The target was a bacterial toxin.

Target sequence: MASTGVHPRVCLRHPELSEDDVLAAWKGVIASSPRLQKDRDEYVAVGFDGNGRLLEMVAVRGANGHWLIYHAMTPPSARTLGELGMGR

Starting antibody Fv, numbered sequentially along each chain: VH: QVQLEQSGAEVKKPGSSVKVSCKASGPIDISDAISWVRQAPGQGLEWMGRILPALDLTNYAQKFQGRVTFTADKSTATSYMELRSLKSEDTAVYYCARDESILYPLVIDVWGLGTTVTVSS VL: DIVMTQSPLSLPVIPGEPASISCRSSQSLVGFPDRNLLDWYLQKPGQSPQLLIYLASNRASGVPDRFSGSGSGTDFTLTISRVEAEDVGVYYCLQTYNEKSYTFGGGTKLEIK

Predicted complex (target, then binder):
């Protein structure tokens, strides 16, 4: 089975988020888009954590199908919403 | 289960606008989305975009960007689709649809009955 | 835009016999996190569309087990093991891979012959 990890820098940079919050948002993804990366399988996504917050996330899929979330924050940035075709 | 009630049929002249309403019979969850889909006479389904009413976030299909606006009034659980600069090819049934599936929040599951919009001179 | 091609366009069947409907996409629909982002809908005569299958192979609530979805990547199939009269209508596939532009297939009209 593929597993999902949260890079330690995520919660260090955003101490209002726990790894559990990020993993909950990962399960609660409502929109995602691939980034056109030639050497890796990278996605930007937004999802609801267990606290009603909408998180943006960036994750890469490793060679064995495991995911690493290396960026997460709340609320989503205007750039992330733009990448997902979302707006005000 | 949520039910979606749409406003009545409209007859419009080219160049005008139409605003179709979609009222939910239950409370709006923060994760709820409303998609708008149209179907011209004898034709297939065409996705126009969606709104997340609780967050006022929208996606517009490229074909309609600049011509369509989605809005929502959370106090009345009502979403709206306004299509401007109407042309005869905009004659269609316009559906609203809401994600009610607990398993997959972005799956279009519950559909309104549709609103017929006829554009003729 | 992702082009969704359905075949056949029209499918006359005898009640009790199987039916199979194909949907092909112009690019892979394998997306986040490893889902085939393809759904199937049925629009019965005079009705709104209704969800049958989501994420290629999962039956929606209340959908009879004679309906099944299969396939991955670019090639997807909806199968009805034994067609019943109530199954008449137009079947549509929908790709949700591209958040900026969901696209439906052109439809397959299932008819009793």
């Amino acid at each position: 089975m593929a597993s999902t990890g949260v890079h330690p820098r995520v919660c260090l940079r955003h101490p209002e988020l726990s790894e559990d919050d990020v993993l909950a948002a990962w399960k609660g993804v409502i929109a995602s888009s691939p980034r056109l990366q030639k050497d890796r399988d990278e996605y930007v996504a937004v999802g609801f954590d267990g606290n009603g917050r909408l998180l943006e996330m960036v994750a890469v899929r490793g060679a064995n199908g495991h995911w690493l979330i290396y960026h997460a924050m709340t609320p989503p940035s205007a750039r992330t919403l733009g990448e997902l075709g979302m707006g005000r | 289960q949520v039910q979606l009630e749409q406003s009545g049929a409209e007859v419009k002249k080219p160049g005008s606008s139409v605003k179709v309403s979609c009222k939910a019979s239950g409370p709006i969850d923060i994760s709820d989305a409303i998609s708008w889909v149209r179907q011209a006479p004898g034709q297939g389904l065409e996705w126009m975009g969606r709104i997340l009413p609780a967050l006022d976030l929208t996606n517009y299909a490229q074909k309609f960007q600049g011509r369509v606006t989605f809005t929502a009034d959370k106090s009345t659980a009502t979403s709206y689709m306004e299509l401007r600069s109407l042309k005869s090819e905009d004659t269609a049934v316009y559906y609203c649809a809401r994600d009610e599936s607990i398993l997959y929040p972005l799956v279009i599951d519950v559909w309104g009955l549709g609103t017929t919009v006829t554009v003729s001179s | 835009d992702i082009v969704m091609t359905q075949s056949p366009l029209s499918l006359p069947v005898i009640p009790g016999e199987p039916a199979s409907i194909s949907c092909r996409s112009s690019q892979s629909l394998v997306g986040f996190p490893d889902r085939n982002l393809l759904d199937w809908y049925l629009q019965k005569p005079g009705q709104s569309p209704q969800l049958l299958i989501y994420l290629a192979s999962n039956r929606a609530s209340g959908v009879p087990d004679r309906f099944s979805g299969s396939g991955s990547g670019t090639d997807f199939t909806l199968t009805i093991s034994r067609v019943e009269a109530e199954d008449v209508g137009v079947y549509y596939c929908l790709q949700t891979y591209n958040e900026k532009s969901y696209t439906f297939g052109g439809g397959t009209k299932l008819e009793i012959k």

All structures and binding effects described here were computed, and however plausible they seem, none was measured.

The first mutant carried light-chain K100V, in CDR-L3, where the lysine lay against target Leu84 and Gly85. The predicted change in binding was a large decrease, and the starting design remained the incumbent. The mutant could not be placed reliably on the toxin. Lysine has a long, flexible hydrocarbon stem, and a short, branched valine probably could not reach the same surface, although loss of the charge may also have mattered.

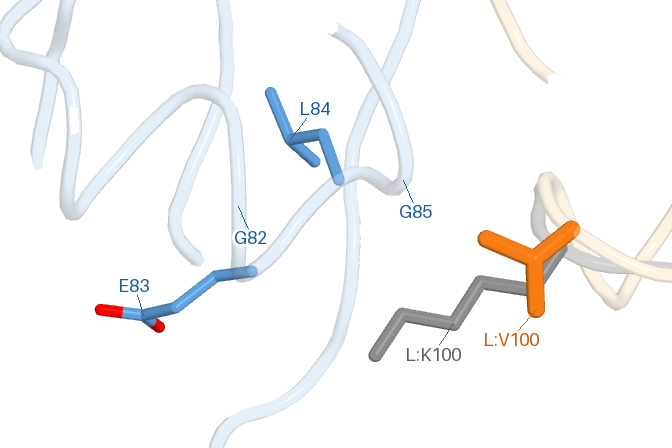
Light-chain K100V near target Glu83, Leu84 and Gly85, with the old side chain in gray, the new one in orange and target residues in blue. In every panel, a dashed line is a polar contact in that particular model; the text goes by what most predictions agree on, which may be fewer bonds.

Heavy-chain S31Y replaced a CDR-H1 serine that rested on target Phe48. Benchmarked against the incumbent, this mutant ranked far lower for predicted binding. No dependable binding geometry emerged. Although two aromatic rings can stack favorably, the result suggested that the space beside Phe48 suited a small residue and could not take a tyrosine.

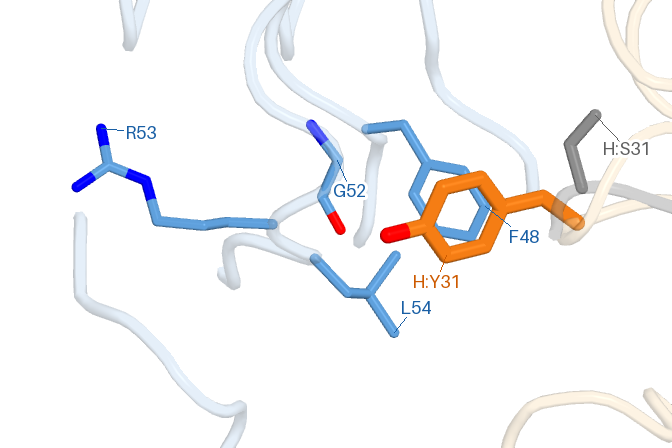
Heavy-chain S31Y, overlaid on the earlier design's pose, with target Phe48, Gly52, Arg53 and Leu54.

Light-chain D34G/E99Q altered two acidic residues. Asp34, in CDR-L1, formed a salt bridge with target Arg61, while Glu99, in CDR-L3, touched target Ala31 and hydrogen-bonded to the backbone of target Ser32. Modelled affinity fell relative to the incumbent, and the mutant's position on the toxin was uncertain. Glycine cannot form a salt bridge, and neutral glutamine is a weaker hydrogen-bond acceptor than glutamate, so either change could have been responsible.

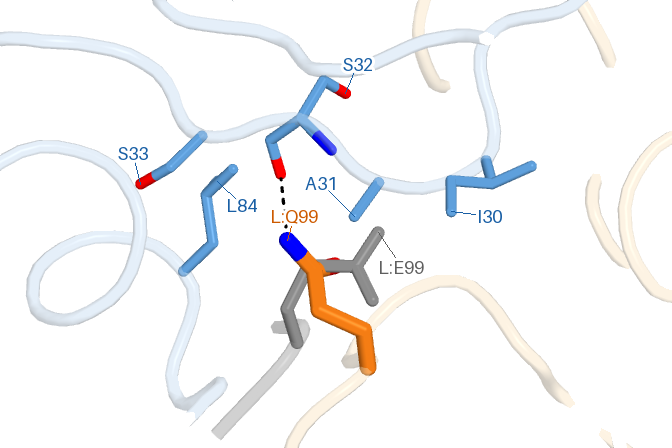
Light-chain E99Q with target Ala31, Ser32, Ser33 and Leu84.

Light-chain P33M changed a CDR-L1 proline that contacted target Trp67 and made a backbone hydrogen bond to target Arg61. The mutant was predicted to come out ahead and became the incumbent. Met33 exchanged those contacts for one with target Trp26. Nearby, light-chain Asp34 gained a hydrogen bond to Trp67 and light-chain Phe32 lost contact with it. On the heavy chain, Arg50 bonded to the backbone of target Ile30, and Leu57 reached target Met86. A flexible, sulfur-containing side chain sits well against tryptophan, which may explain the gain, though releasing the proline's constraint on the loop could also have contributed.

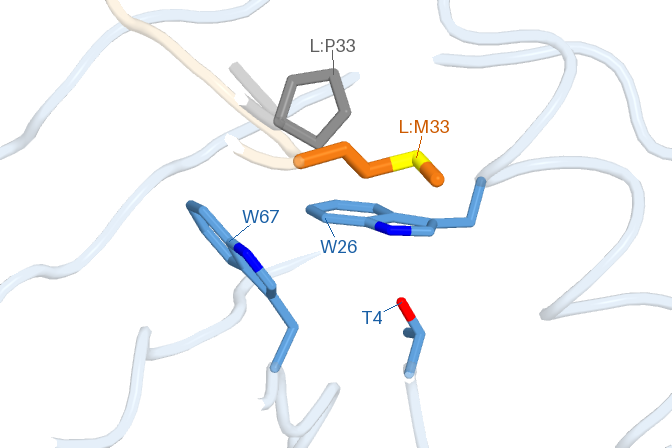
Light-chain P33M with target Thr4, Trp26 and Trp67.

In heavy-chain L55Y, the original CDR-H2 leucine lay on a hydrophobic patch formed by target Phe48 and Leu54. The change appeared in the model to impair binding and was not retained. Tyrosine kept both contacts and added a hydrogen bond to the backbone of target Gly52. However, heavy-chain Asn59 lost target Met86, light-chain Tyr97 lost target Pro34, and the bond between light-chain Asp34 and target Trp67 disappeared. The larger ring probably shifted the antibody enough to cost more than the new bond supplied.

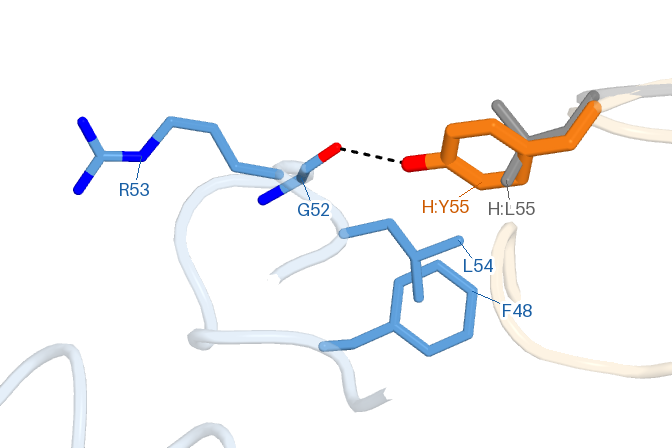
Heavy-chain L55Y with target Phe48, Gly52, Arg53 and Leu54.

Light-chain G31Q added a side chain to a CDR-L1 glycine that only grazed target Tyr43 and Trp67. The computed effect was a large decrease in binding, and no convincing complex was obtained. Glycine fits tight spaces and adopts backbone angles that other residues disfavor, so it may have mattered for the shape of the loop despite its faint contacts.

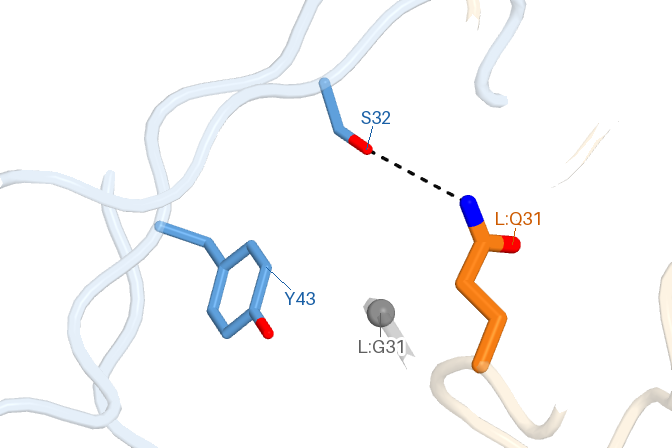
Light-chain G31Q with target Ser32 and Tyr43.

Heavy-chain P105T replaced a CDR-H3 proline that sat against target Val29. This mutant ranked far higher than the incumbent for predicted binding and took its place. The backbone of Thr105 hydrogen-bonded to that of Val29, heavy-chain Tyr104 settled against target Trp26 and Lys27, and light-chain Phe32 reached target Ala45. The contacts that heavy-chain Arg50, heavy-chain Leu57 and light-chain Asp34 had gained with P33M were lost. Proline lacks an amide hydrogen and restricts the backbone, so its replacement plausibly let the loop pair with the target's main chain and bring Tyr104 into use.

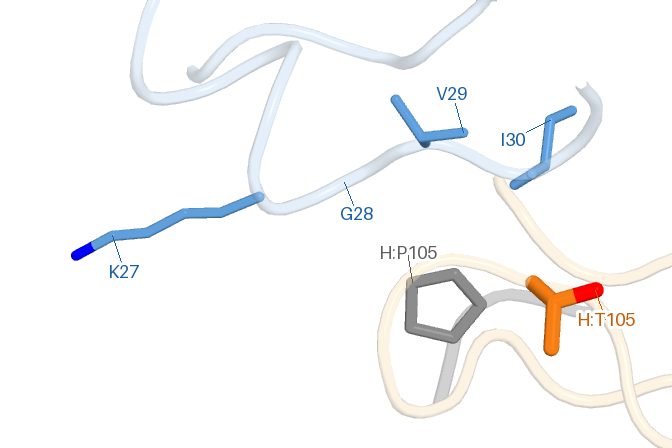
Heavy-chain P105T with target Lys27, Gly28, Val29 and Ile30.

The next mutant combined heavy-chain L57S with light-chain F32Y. Leu57, in CDR-H2, contacted target Leu81 and Arg88, and Phe32 was surrounded by target Trp26, Val29, Ser32, Tyr43, Ala45 and Trp67. Predicted affinity fell sharply, and the model found no trustworthy arrangement of the partners. Serine would have removed hydrophobic contact, while tyrosine would have pushed a hydroxyl into a largely nonpolar pocket, but the two effects could not be separated.

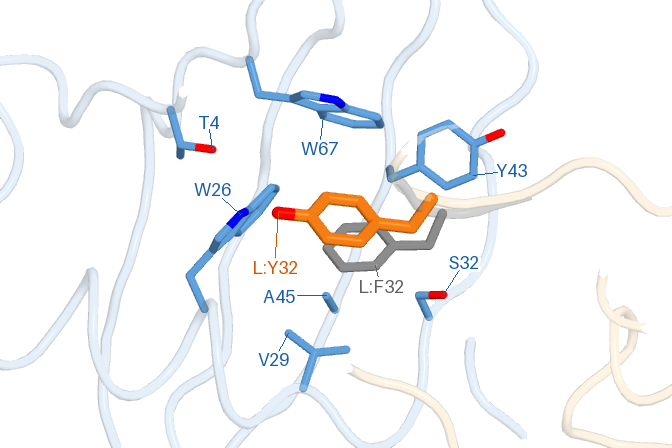
Light-chain F32Y, overlaid on the earlier design's pose, with target Trp26, Val29, Ser32, Tyr43, Ala45 and Trp67.

Heavy-chain D29L/D56K changed two peripheral aspartates. Asp29, in CDR-H1, had no persistent contact with the toxin, and Asp56, in CDR-H2, only brushed target Gly87 and Arg88. The mutant was expected to outperform the incumbent, and both changes were carried forward. Neither new residue engaged the target more than its predecessor, and light-chain Phe32 lost target Ala45, so the contacts did not explain the gain. Altered charge or loop conformation may have been involved, but neither change could be credited alone.

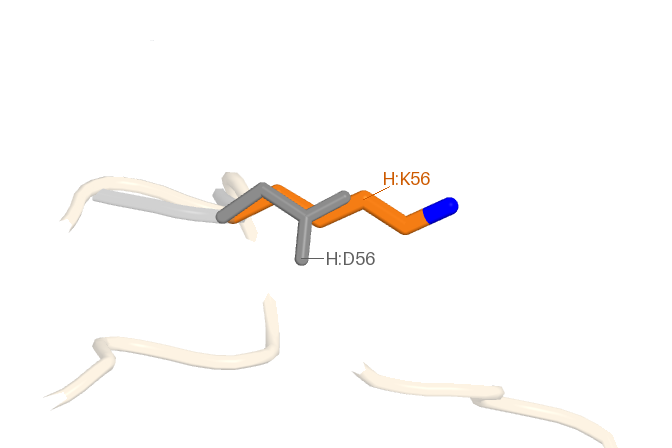
Heavy-chain D56K, with no target residue close enough to be drawn.

Heavy-chain Y104D was then paired with light-chain G31W. The tyrosine lay across target Trp26 and Lys27, and the glycine was in marginal contact with target Tyr43. Together the changes appeared to impair modelled binding severely, leaving no well-defined complex. Aspartate offers little surface to lay against a tryptophan. However, glutamine alone at light-chain position 31 had already caused a large predicted loss, so the still bulkier tryptophan might have been sufficient to explain this one.

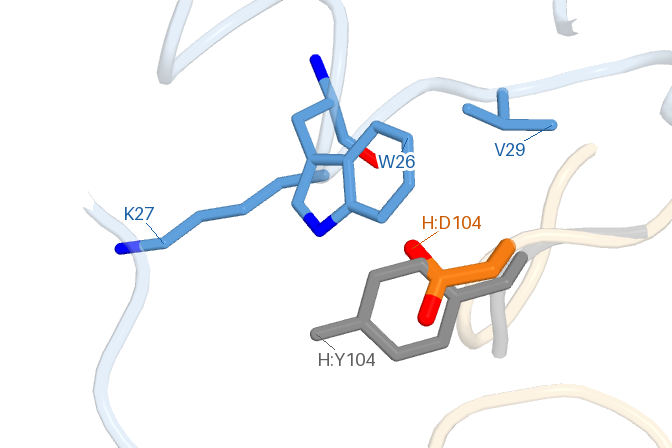
Heavy-chain Y104D with target Trp26, Lys27 and Val29.

Another mutant joined heavy-chain Y104R to light-chain V30T, replacing the same tyrosine over target Trp26 and Lys27 and a CDR-L1 valine that skimmed target Tyr43. Predicted binding was essentially unchanged, and the incumbent was kept. Arg104 preserved both contacts, added target Val29 and hydrogen-bonded to the Trp26 backbone, whereas Thr30 made no lasting contact. The hydrogen bond to the Val29 backbone passed from heavy-chain Thr105 to heavy-chain Ser101. Arginine's long stem and flat guanidinium group could apparently stand in for the ring, although the two changes might have offset each other.

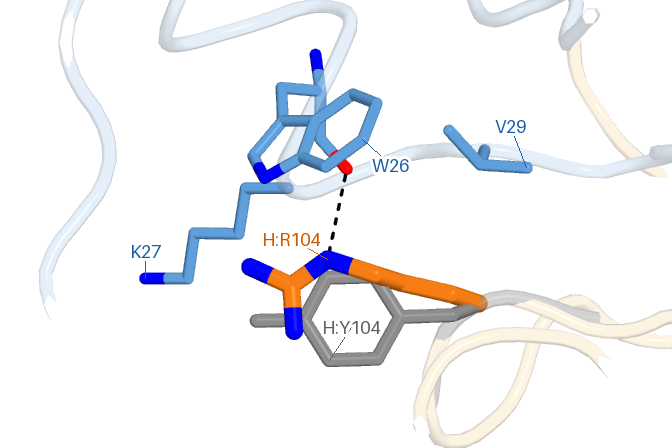
Heavy-chain Y104R with target Trp26, Lys27 and Val29.

Heavy-chain L57K changed only the leucine that met target Leu81 and Arg88. Against the incumbent, it ranked far lower for computed binding, and its placement was unreliable. A positive charge would be poorly accommodated between a leucine and an arginine. Together with the earlier serine-containing mutant, this suggested a need for a nonpolar side chain here.

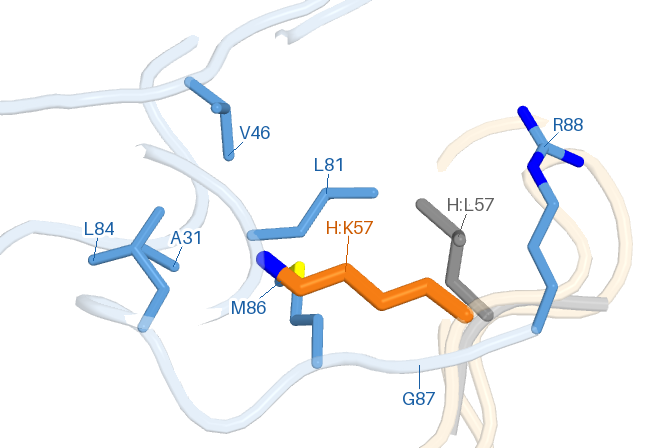
Heavy-chain L57K, overlaid on the earlier design's pose, with target Leu81, Leu84, Met86, Gly87 and Arg88.

Light-chain F32L replaced the phenylalanine that now contacted target Trp26, Val29, Ser32 and Tyr43. Predicted affinity rose, and the mutant became the incumbent. Leucine kept all of these partners and recovered target Trp67. Heavy-chain Ser101 also bonded to the backbone of target Val29, while light-chain Tyr97 and Lys100 regained target Pro34 and Leu84, respectively. A smaller, more adaptable hydrophobic side chain probably fitted the pocket better and let neighboring loops close in, a reading consistent with the poor showing of the mutant containing F32Y.

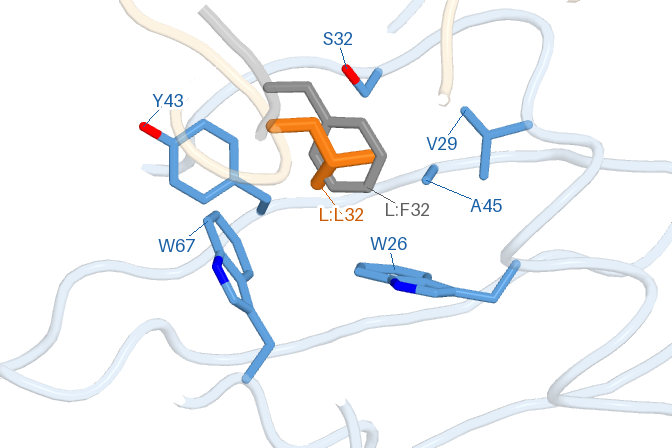
Light-chain F32L with target Trp26, Val29, Ser32, Tyr43, Ala45 and Trp67.

Heavy-chain L106I exchanged a CDR-H3 leucine, which rested on target Ile30, for its isomer. The mutant was predicted to come out level with the incumbent and was not adopted. Isoleucine maintained the contact. Heavy-chain Arg50, Leu57 and Leu103 gained interactions with target Ile30, Met86 and Lys27, respectively, while light-chain Lys100 lost target Leu84. The site seemed indifferent to branching when size and hydrophobicity were conserved.

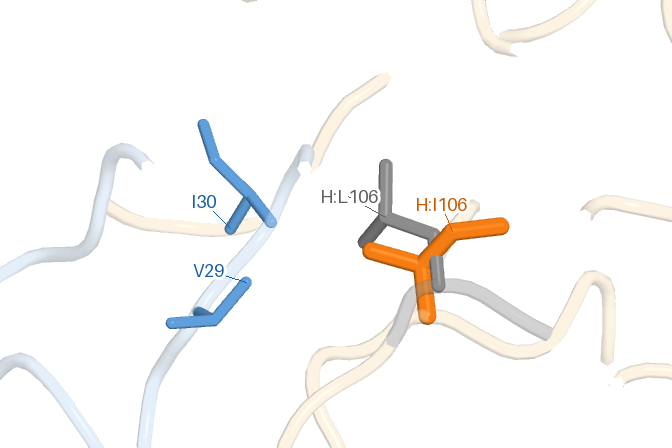
Heavy-chain L106I with target Val29 and Ile30.

Heavy-chain L106F put an aromatic ring in place of the same leucine beside target Ile30. In the model this weakened binding, and the leucine stayed. Phe106 kept the contact and added a backbone-to-backbone hydrogen bond with that residue, but heavy-chain Ile30 parted from target Phe48 and light-chain Lys100 from target Leu84. Because the latter loss also occurred with the neutral L106I, disturbance of the Phe48 patch by the added bulk was the likelier cause.

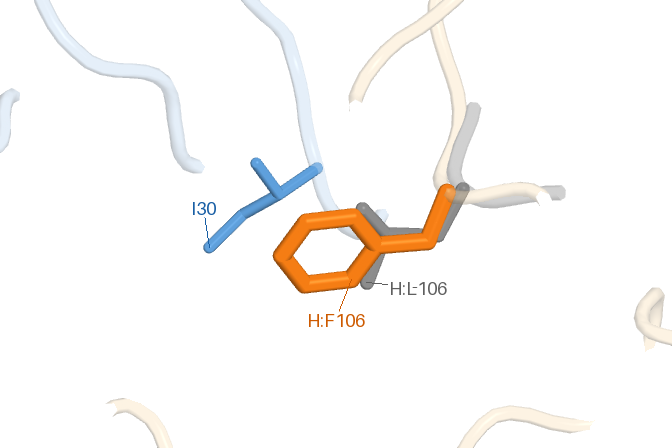
Heavy-chain L106F with target Ile30.

The best design overall therefore carried heavy-chain D29L/D56K/P105T and light-chain F32L/P33M. Its interface was modelled with confidence, and its predicted binding was far better than that of the starting antibody.

Final sequence: VH: QVQLEQSGAEVKKPGSSVKVSCKASGPILISDAISWVRQAPGQGLEWMGRILPALKLTNYAQKFQGRVTFTADKSTATSYMELRSLKSEDTAVYYCARDESILYTLVIDVWGLGTTVTVSS VL: DIVMTQSPLSLPVIPGEPASISCRSSQSLVGLMDRNLLDWYLQKPGQSPQLLIYLASNRASGVPDRFSGSGSGTDFTLTISRVEAEDVGVYYCLQTYNEKSYTFGGGTKLEIK

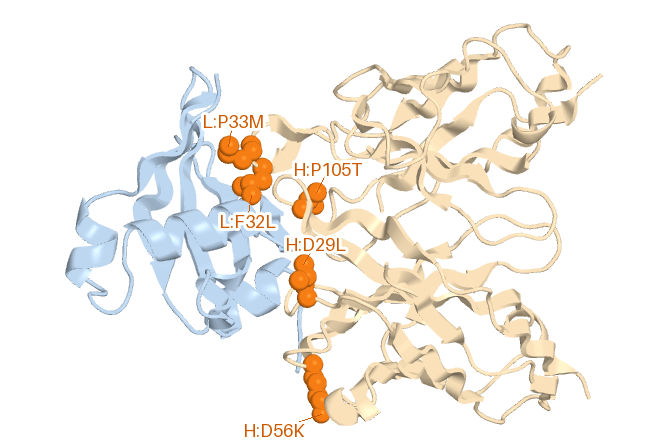
The final complex, with the target in pale blue, the antibody in pale orange and the side chains that differ from the start as orange spheres.

Taken together, the predictions favored hydrophobic side chains of moderate size, supported by hydrogen bonds to the toxin's backbone. On the light chain, they favored leucine at 32 and methionine at 33 against target Trp26 and Trp67, glycine at 31, and lysine at 100 along target Leu84 and Gly85. Asp34 and Glu99, facing target Arg61 and Ser32, were best retained, though they were tested only together.

On the heavy chain, the predictions favored threonine over proline at 105 for backbone pairing with target Val29, a large residue such as tyrosine or perhaps arginine at 104 over target Trp26, and leucine or isoleucine at 106 against target Ile30. A small residue at 31 and leucine at 55 suited target Phe48, and leucine at 57 suited target Leu81. Thr58 and Asn59, never varied, bonded to the target backbone at Leu84, Gly85 and Gly87, while Leu29 and Lys56 were favored only as a pair. The predictions argued against aromatic rings at heavy-chain 31, 55 and 106, a positive charge at heavy-chain 57, and added bulk at light-chain 31. An extra hydrogen bond was not enough when a larger side chain cost contacts elsewhere.